The target is 60S acidic ribosomal protein P2 from Dikarya.

Target sequence: MKHIAAYLLLTLGGKENPSAADIKALLETVGIEPESERLDKLVEELNGKDINTLIAEGSEKLASACVVELSFLRG

Starting minibinder: SPEDAALLPTLEKYVAMVRKVMRISPAEIMRIIPLVLLARGESPDYAPEVFDDLMEIMRRVMELYERVKAKLQ

This is the structural model for those sequences.
């Protein structure tokens, strides 16, 4: 799961919409060989969404499994 | 060395990102990872593997940065 991990580092580190090139460059810098096909698919599926949008969408899917108070991450 | 000096600006950017992530508690990171996985239609059971990979990448960034800095001293 190194591609998602690299994505998380970049976005939690302040880069709003990491590209496949950004993820690839990070992985290559630290000596991890990226899989270009999986990277392109990952970035396509993110569809320009920021991390807060992804968190909100995941929270909605989790709520279908239990009654969860929907609290937006405000900060 | 010229190749080490060329790497330093890139590493400094990544180190700043790592330091920002280190301000987030491990518990908060472990809450975020399953939600991102779910949003992408992936199993949240992969969350521990993603966390371990994130820690490894962060460790490699810091280790490489210290190594490059030491060579430039």
């Amino acid at each position: 799961m190194k591609h998602i991990a690299a994505y998380l580092l970049l976005t939690l580190g302040g880069k709003e919409n990491p590209s496949a090139a950004d993820i690839k460059a990070l992985l290559e810098t630290v000596g991890i060989e990226p899989e270009s096909e999986r990277l392109d698919k990952l970035v396509e599926e993110l569809n320009g969404k920021d991390i807060n949008t992804l968190i909100a969408e995941g929270s909605e899917k989790l709520a279908s499994a239990c009654v969860v108070e929907l609290s937006f991450l405000r900060g | 060395s010229p190749e080490d000096a060329a790497l330093l600006p890139t590493l400094e950017k990544y180190v700043a990102m790592v330091r920002k992530v280190m301000r987030i508690s491990p518990a908060e990171i472990m809450r975020i990872i399953p939600l991102v996985l779910l949003a992408r239609g992936e199993s949240p059971d992969y969350a521990p593997e993603v966390f371990d990979d994130l820690m490894e990448i962060m460790r490699r960034v810091m280790e490489l940065y210290e190594r490059v800095k030491a060579k430039l001293q």

All structures and binding outcomes here were computed, and none was checked by experiment.

## Variant 1: V36I

The V36I variant's predicted engagement with the target remained steady. In the binder's second helix, both valine and the slightly larger isoleucine rested against target Leu54, while binder Ile33 picked up a contact with target Leu8. The extra methyl group apparently fitted without adding much, and the edit was not kept.

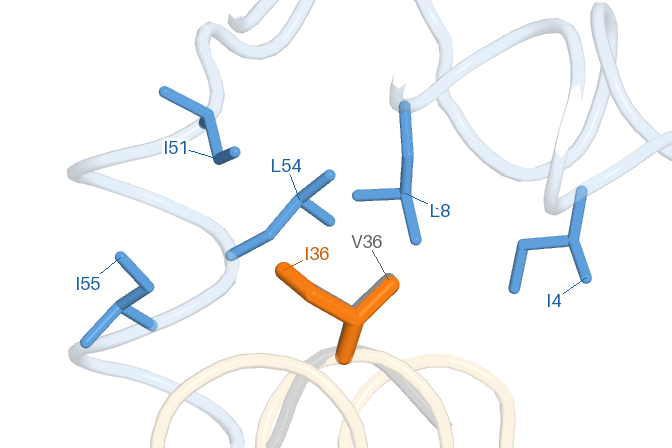
V36I near target Leu8, Ile51 and Leu54, with the old side chain gray, the new one orange and target residues blue. The close-ups each come from a single predicted structure, whose polar contacts are dashed; the text follows the consensus of the predictions, so the two can differ.

## Variant 2: Y46D

Introducing Y46D left the binder's predicted affinity unchanged. Tyr46, in the third helix, had lain against target Met1. Aspartate hardly reached it, and binder Glu49 lost its hydrogen bond to the Met1 backbone. Both contacts seemed dispensable, but the parent sequence stayed.

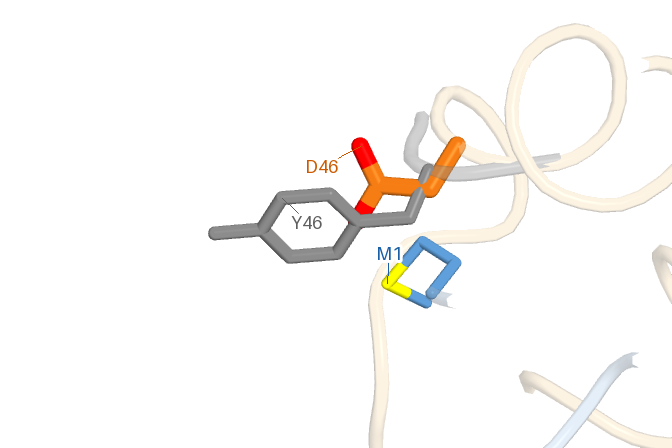
Y46D beside target Met1.

## Variant 3: L35M and R40P

Edited by L35M and R40P, the binder was expected to bind about as strongly as the parent sequence. In the second helix, Leu35 had sat against target Ile55 and Gly58, which methionine only grazed. Arg40 had touched target Ile4, Leu42 and Leu46 and formed a salt bridge with Glu45, whereas proline simply nestled against Leu42 and Glu45. Binder Ala39 also lost contact with target Leu54. The pair was not kept, though it hinted that the salt bridge was optional.

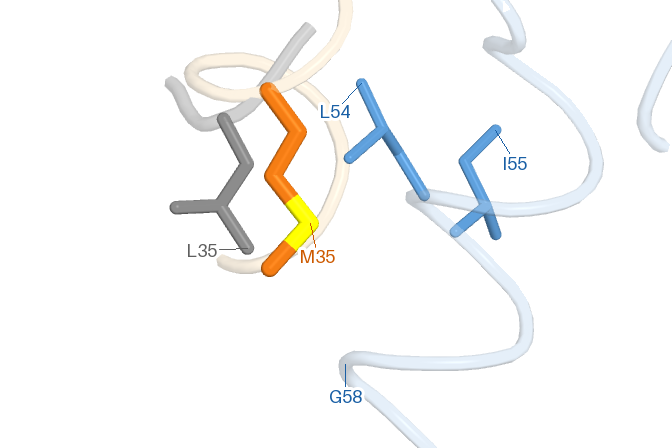
L35M near target Leu54, Ile55 and Gly58, with the old binder laid onto the new pose.

## Variant 4: V18A

Carrying V18A, the binder probably bound no differently from the parent sequence. Val18, in the first helix, had contacted target Leu9, and alanine was almost too short to do so. Binder Val21, Leu54 and Met58 also surrounded Leu9, which may explain the tolerance. Valine was retained.

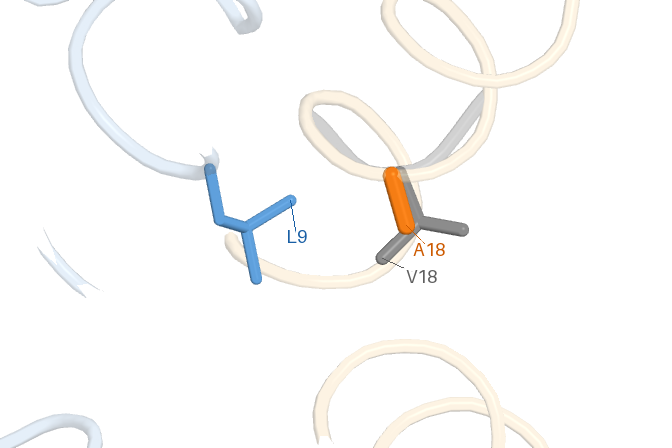
V18A beside target Leu9.

## Variant 5: L11Y and R40Y

With L11Y and R40Y, modelled engagement fell sharply. Leu11, in the first helix, had only brushed target Thr29, while Arg40 had lain among target Ile4, Leu42, Glu45 and Leu46. The variant could not be placed reliably on the target, so its contacts were unknown. A bulky ring might have crowded the interface or disturbed the binder's fold, but neither tyrosine could be singled out. Both were discarded.

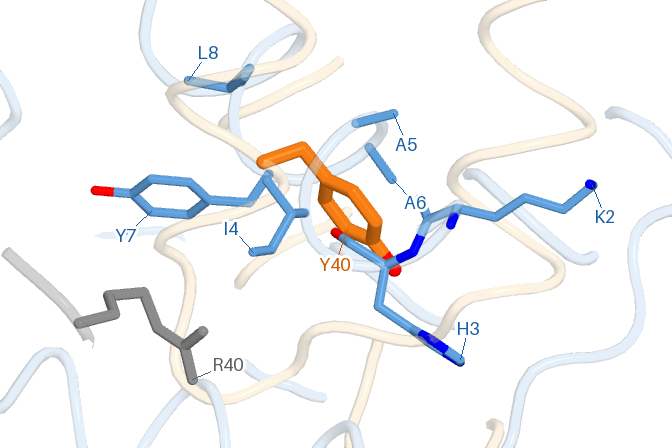
R40Y near target residues Lys2 through Leu8, with the variant laid onto the earlier design's pose.

## Variant 6: Y14L and V18A

Introducing Y14L and V18A made no appreciable difference to predicted affinity. Tyr14, in the first helix, had touched target Leu26 and Thr29 and hydrogen-bonded to the Leu26 backbone. Leucine, lacking a hydroxyl, kept only the nonpolar contact with Leu26. Ala18 again scarcely reached target Leu9, and binder Asp53 lost its packing against target Met1. The tyrosine's hydrogen bond therefore looked nonessential. Neither edit was kept.

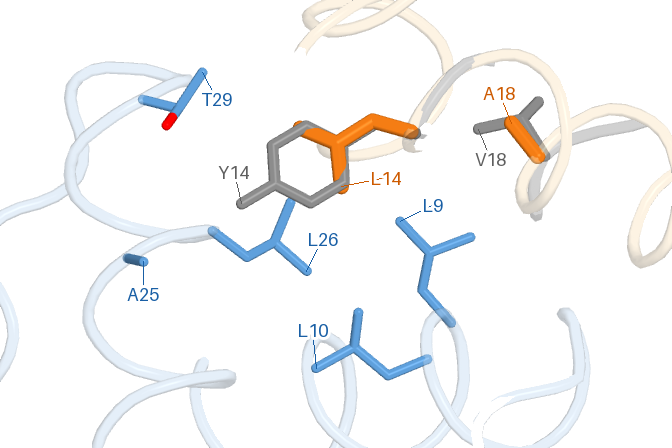
Y14L and V18A near target Leu9, Leu26 and Thr29.

## Variant 7: L35F and R40H

Edited by L35F and R40H, the binder was predicted to hold the target about as strongly as before. Phe35 preserved leucine's contacts with target Ile55 and Gly58 and extended to Ser59. His40 replaced the Glu45 salt bridge with a hydrogen bond and touched target Ile4, Lys41 and Leu42, but no longer Leu46. Binder Ile32, Glu42 and Leu54 gained contacts with target Ile51, Met1 and Ala5, respectively. The broader contact brought no clear benefit, so the parent sequence stayed.

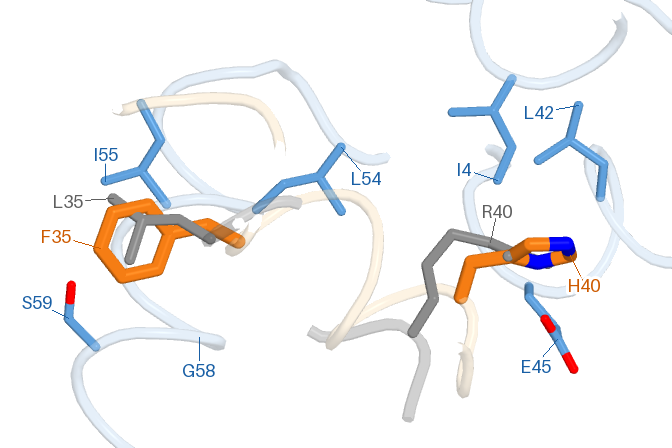
R40H and L35F near target Ile4, Leu42, Glu45, Ile55, Gly58 and Ser59.

## Variant 8: R60E

Carrying R60E, the binder was probably on a par with the parent sequence. Arg60, in the third helix, had hydrogen-bonded to the backbone of target Val30 and leaned on Val30 and Ile32. Glutamate kept only the packing against Val30, while binder Glu56 formed a new salt bridge with target Lys2. That may have offset the loss, or the arginine may have mattered little. The edit was not kept.

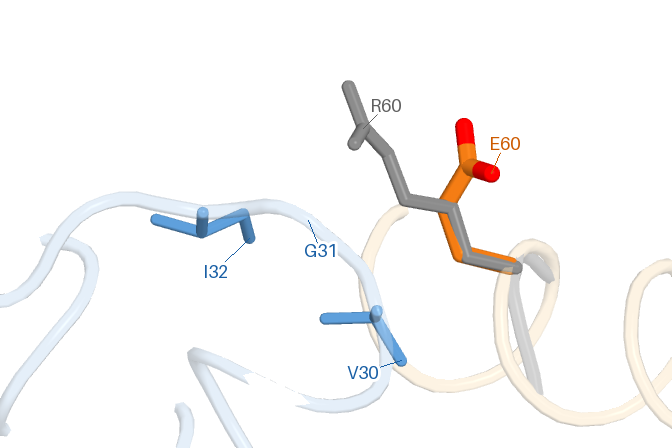
R60E near target Val30, Gly31 and Ile32.

## Variant 9: Y46F

The Y46F variant's engagement likely held steady. Phenylalanine covered target Met1 as tyrosine had, suggesting that the hydroxyl contributed little. This agreed with the earlier tolerance of aspartate here, and Tyr46 was retained.

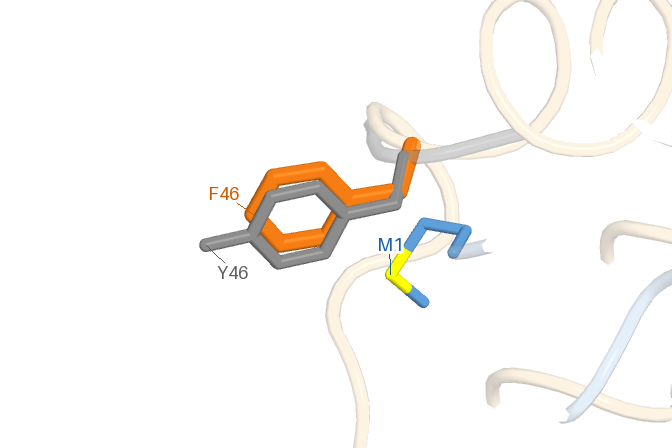
Y46F beside target Met1.

## Variant 10: A39S

Introducing A39S left computed affinity essentially unchanged. Near the end of the binder's second helix, serine met target Leu54 just as alanine had. It was apparently small enough to fit, but its hydroxyl found no hydrogen-bond partner on the target. Alanine stayed.

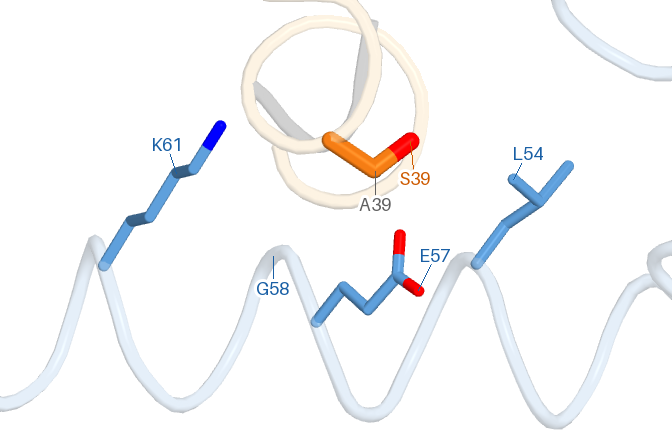
A39S near target Leu54, Glu57, Gly58 and Lys61.

## Variant 11: V18A and V36I

Edited by both V18A and V36I, the binder was expected to bind just as strongly as the parent sequence. Ala18 largely gave up valine's contact with target Leu9, Ile36 maintained the one with target Leu54, and binder Asp53 stopped packing against target Met1. Two individually neutral edits remained neutral together, and the pair was not kept.

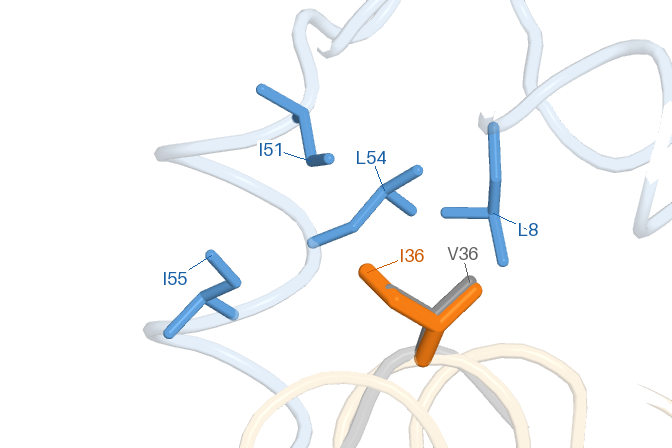
V36I near target Leu8, Ile51, Leu54 and Ile55.

## Variant 12: L7N and L8Q

Carrying L7N and L8Q, the binder was predicted to bind more strongly than the parent sequence. Both positions lay early in the first helix and made no consistent contact with the target before or after, so contacts did not explain the gain. Replacing two greasy side chains with polar amides might have favored the binder's fold, though that was only a guess, and neither edit was tested alone. This variant became the parent sequence.

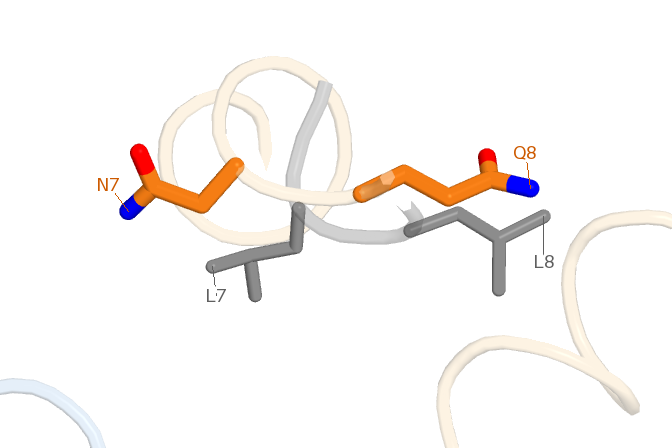
L7N and L8Q, with no target residue close enough to be drawn.

## Variant 13: L35I and R40Q

With L35I and R40Q, predicted engagement weakened. Ile35 kept leucine's contacts with target Ile55 and Gly58. In the new parent sequence, Arg40 had touched target Leu42 and Leu46 and paired with Glu45, while glutamine touched Ile4 and Leu42 instead.

Binder Val36 and Ala39 both left target Leu54, and binder Leu38 lost its backbone hydrogen bond to target Lys61. New contacts from binder Val36, Glu42 and Ile57 to target Tyr7, Met1 and Val30, respectively, evidently did not compensate. The second helix may have sat less well, but either edit could have been responsible. Both were dropped.

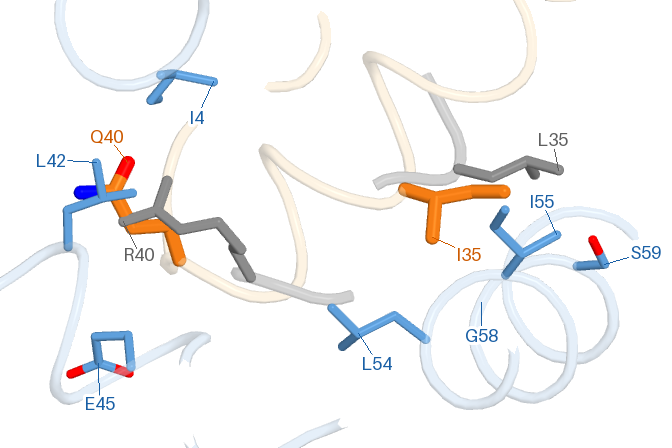
R40Q and L35I near target Ile4, Leu42, Glu45, Leu54, Ile55 and Gly58.

## Variant 14: A39L

Introducing A39L decreased predicted affinity. Ala39 had fitted against target Leu54 and Glu57, with its backbone hydrogen-bonded to Lys61. Leucine kept Leu54 and reached Leu46, but gave up the other two.

Binder Val36 also lost target Leu54, and the hydrogen bonds from binder Leu38 to target Lys61 and from binder Glu49 to target Met1 disappeared, although binder Ile57 gained target Val30. Since serine had been tolerated, size was the likely problem: leucine may have wedged the helix away from the target. Alanine was retained.

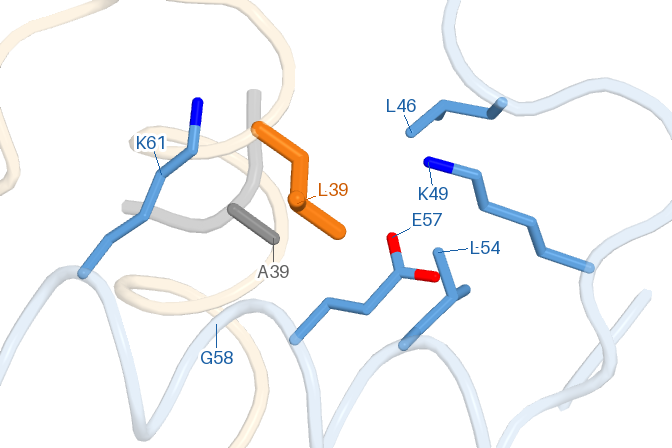
A39L near target Leu46, Leu54, Glu57 and Lys61.

## Variant 15: R40L

Edited by R40L, the binder was expected to bind more strongly. Leucine gave up arginine's salt bridge with target Glu45 but lay against that residue, kept Leu42 and Leu46, and added Ile4. The gain came despite binder Ala39 losing its hydrogen bond to target Lys61, and binder Val50 and Asp53 losing packing against target Ala5 and Met1, respectively.

This mostly nonpolar patch seemed to prefer a well-fitting aliphatic side chain to a charge pair. Proline, histidine and glutamine had all missed Leu46, although their accompanying edits blurred the comparison. R40L joined L7N and L8Q in the parent sequence.

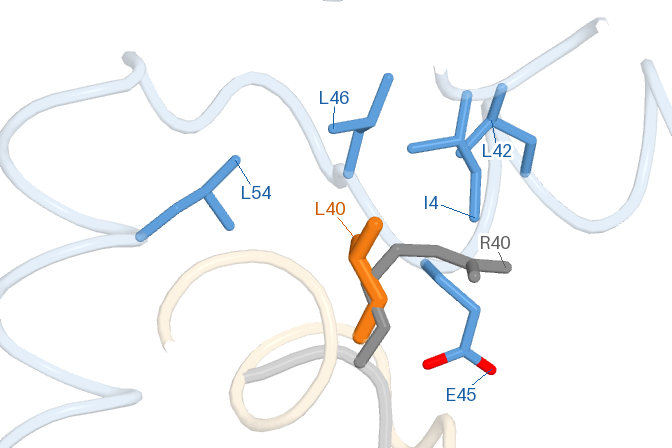
R40L among target Ile4, Leu42, Glu45 and Leu46.

## Variant 16: V21E

Carrying V21E, the binder was probably far weaker than the parent sequence. Val21, in the first helix, had sat against target Leu9 and Leu12. Glutamate lost both and only skimmed Gly13, and a new contact between binder Leu37 and target Ile4 did not rescue it. Burying a carboxylate against leucines is costly, which likely explained the loss. Valine stayed.

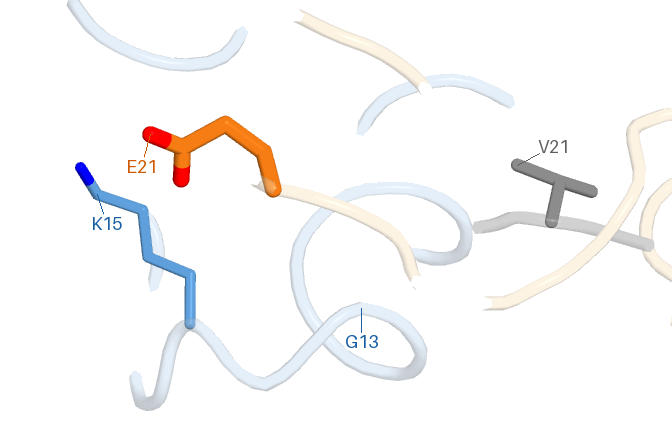
V21E near target Gly13 and Lys15, with the old binder laid onto the new pose.

## Variant 17: L38I

The L38I variant's modelled engagement stayed level. Leu38, in the second helix, had made a backbone hydrogen bond to target Lys61. Isoleucine instead rested against Gly58 and Lys61, while binder Leu40 lost target Leu42. The exchanges apparently balanced out, and the edit was not kept.

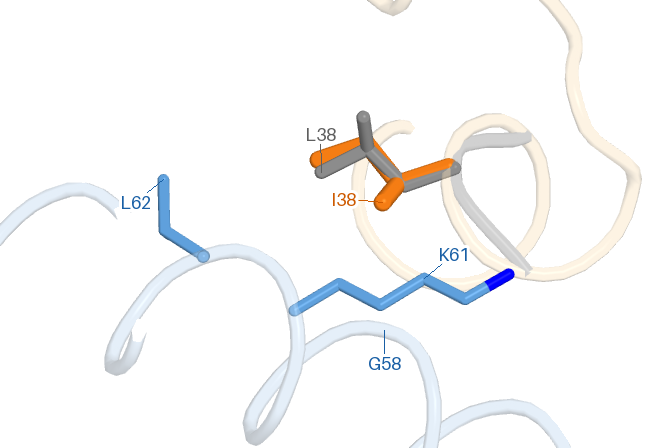
L38I near target Gly58, Lys61 and Leu62.

## The final design

The best design overall carried L7N, L8Q and R40L. It was predicted to bind far better than the starting sequence, with a confidently modelled interface.

Final sequence: SPEDAANQPTLEKYVAMVRKVMRISPAEIMRIIPLVLLALGESPDYAPEVFDDLMEIMRRVMELYERVKAKLQ

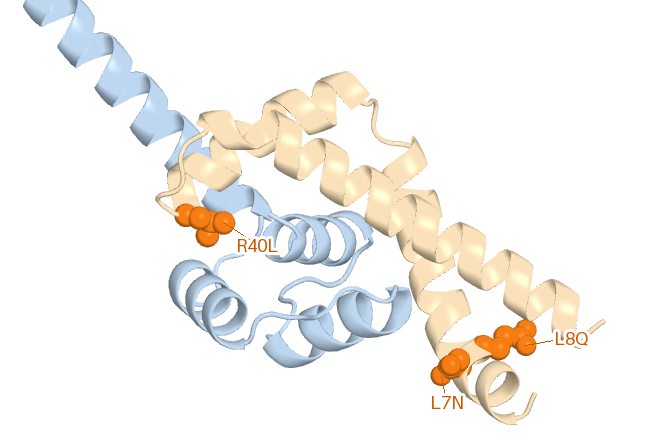
The final complex, with the target pale blue, the binder pale orange and the side chains that differ from the start as orange spheres.

## What this target wants from a binder

The predictions favored well-fitted nonpolar side chains against the target's leucine-rich helices. The clearest cases were binder Val21 against target Leu9 and Leu12, and binder Leu40 against target Ile4, Leu42 and Leu46. Binder position 39 suited something small, such as alanine or serine, and position 36 accepted valine or isoleucine against target Leu54. Away from the interface, the polar pair Asn7 and Gln8 was favored over two leucines.

Binder Met17, Ile24, Ile32, Leu54, Ile57 and Met58 supplied further nonpolar contacts, and Asp53 paired with target Lys2, but none of these was edited, so their importance remained untested. Binder positions 14, 18, 38, 46 and 60 tolerated the replacements tried, as did position 35 with methionine or phenylalanine in paired edits.

The predictions argued against a negative charge at binder position 21, bulk at 39, and the combinations L11Y with R40Y and L35I with R40Q. They gave little reason to preserve a salt bridge to target Glu45 when a leucine could fill the hydrophobic patch beside it.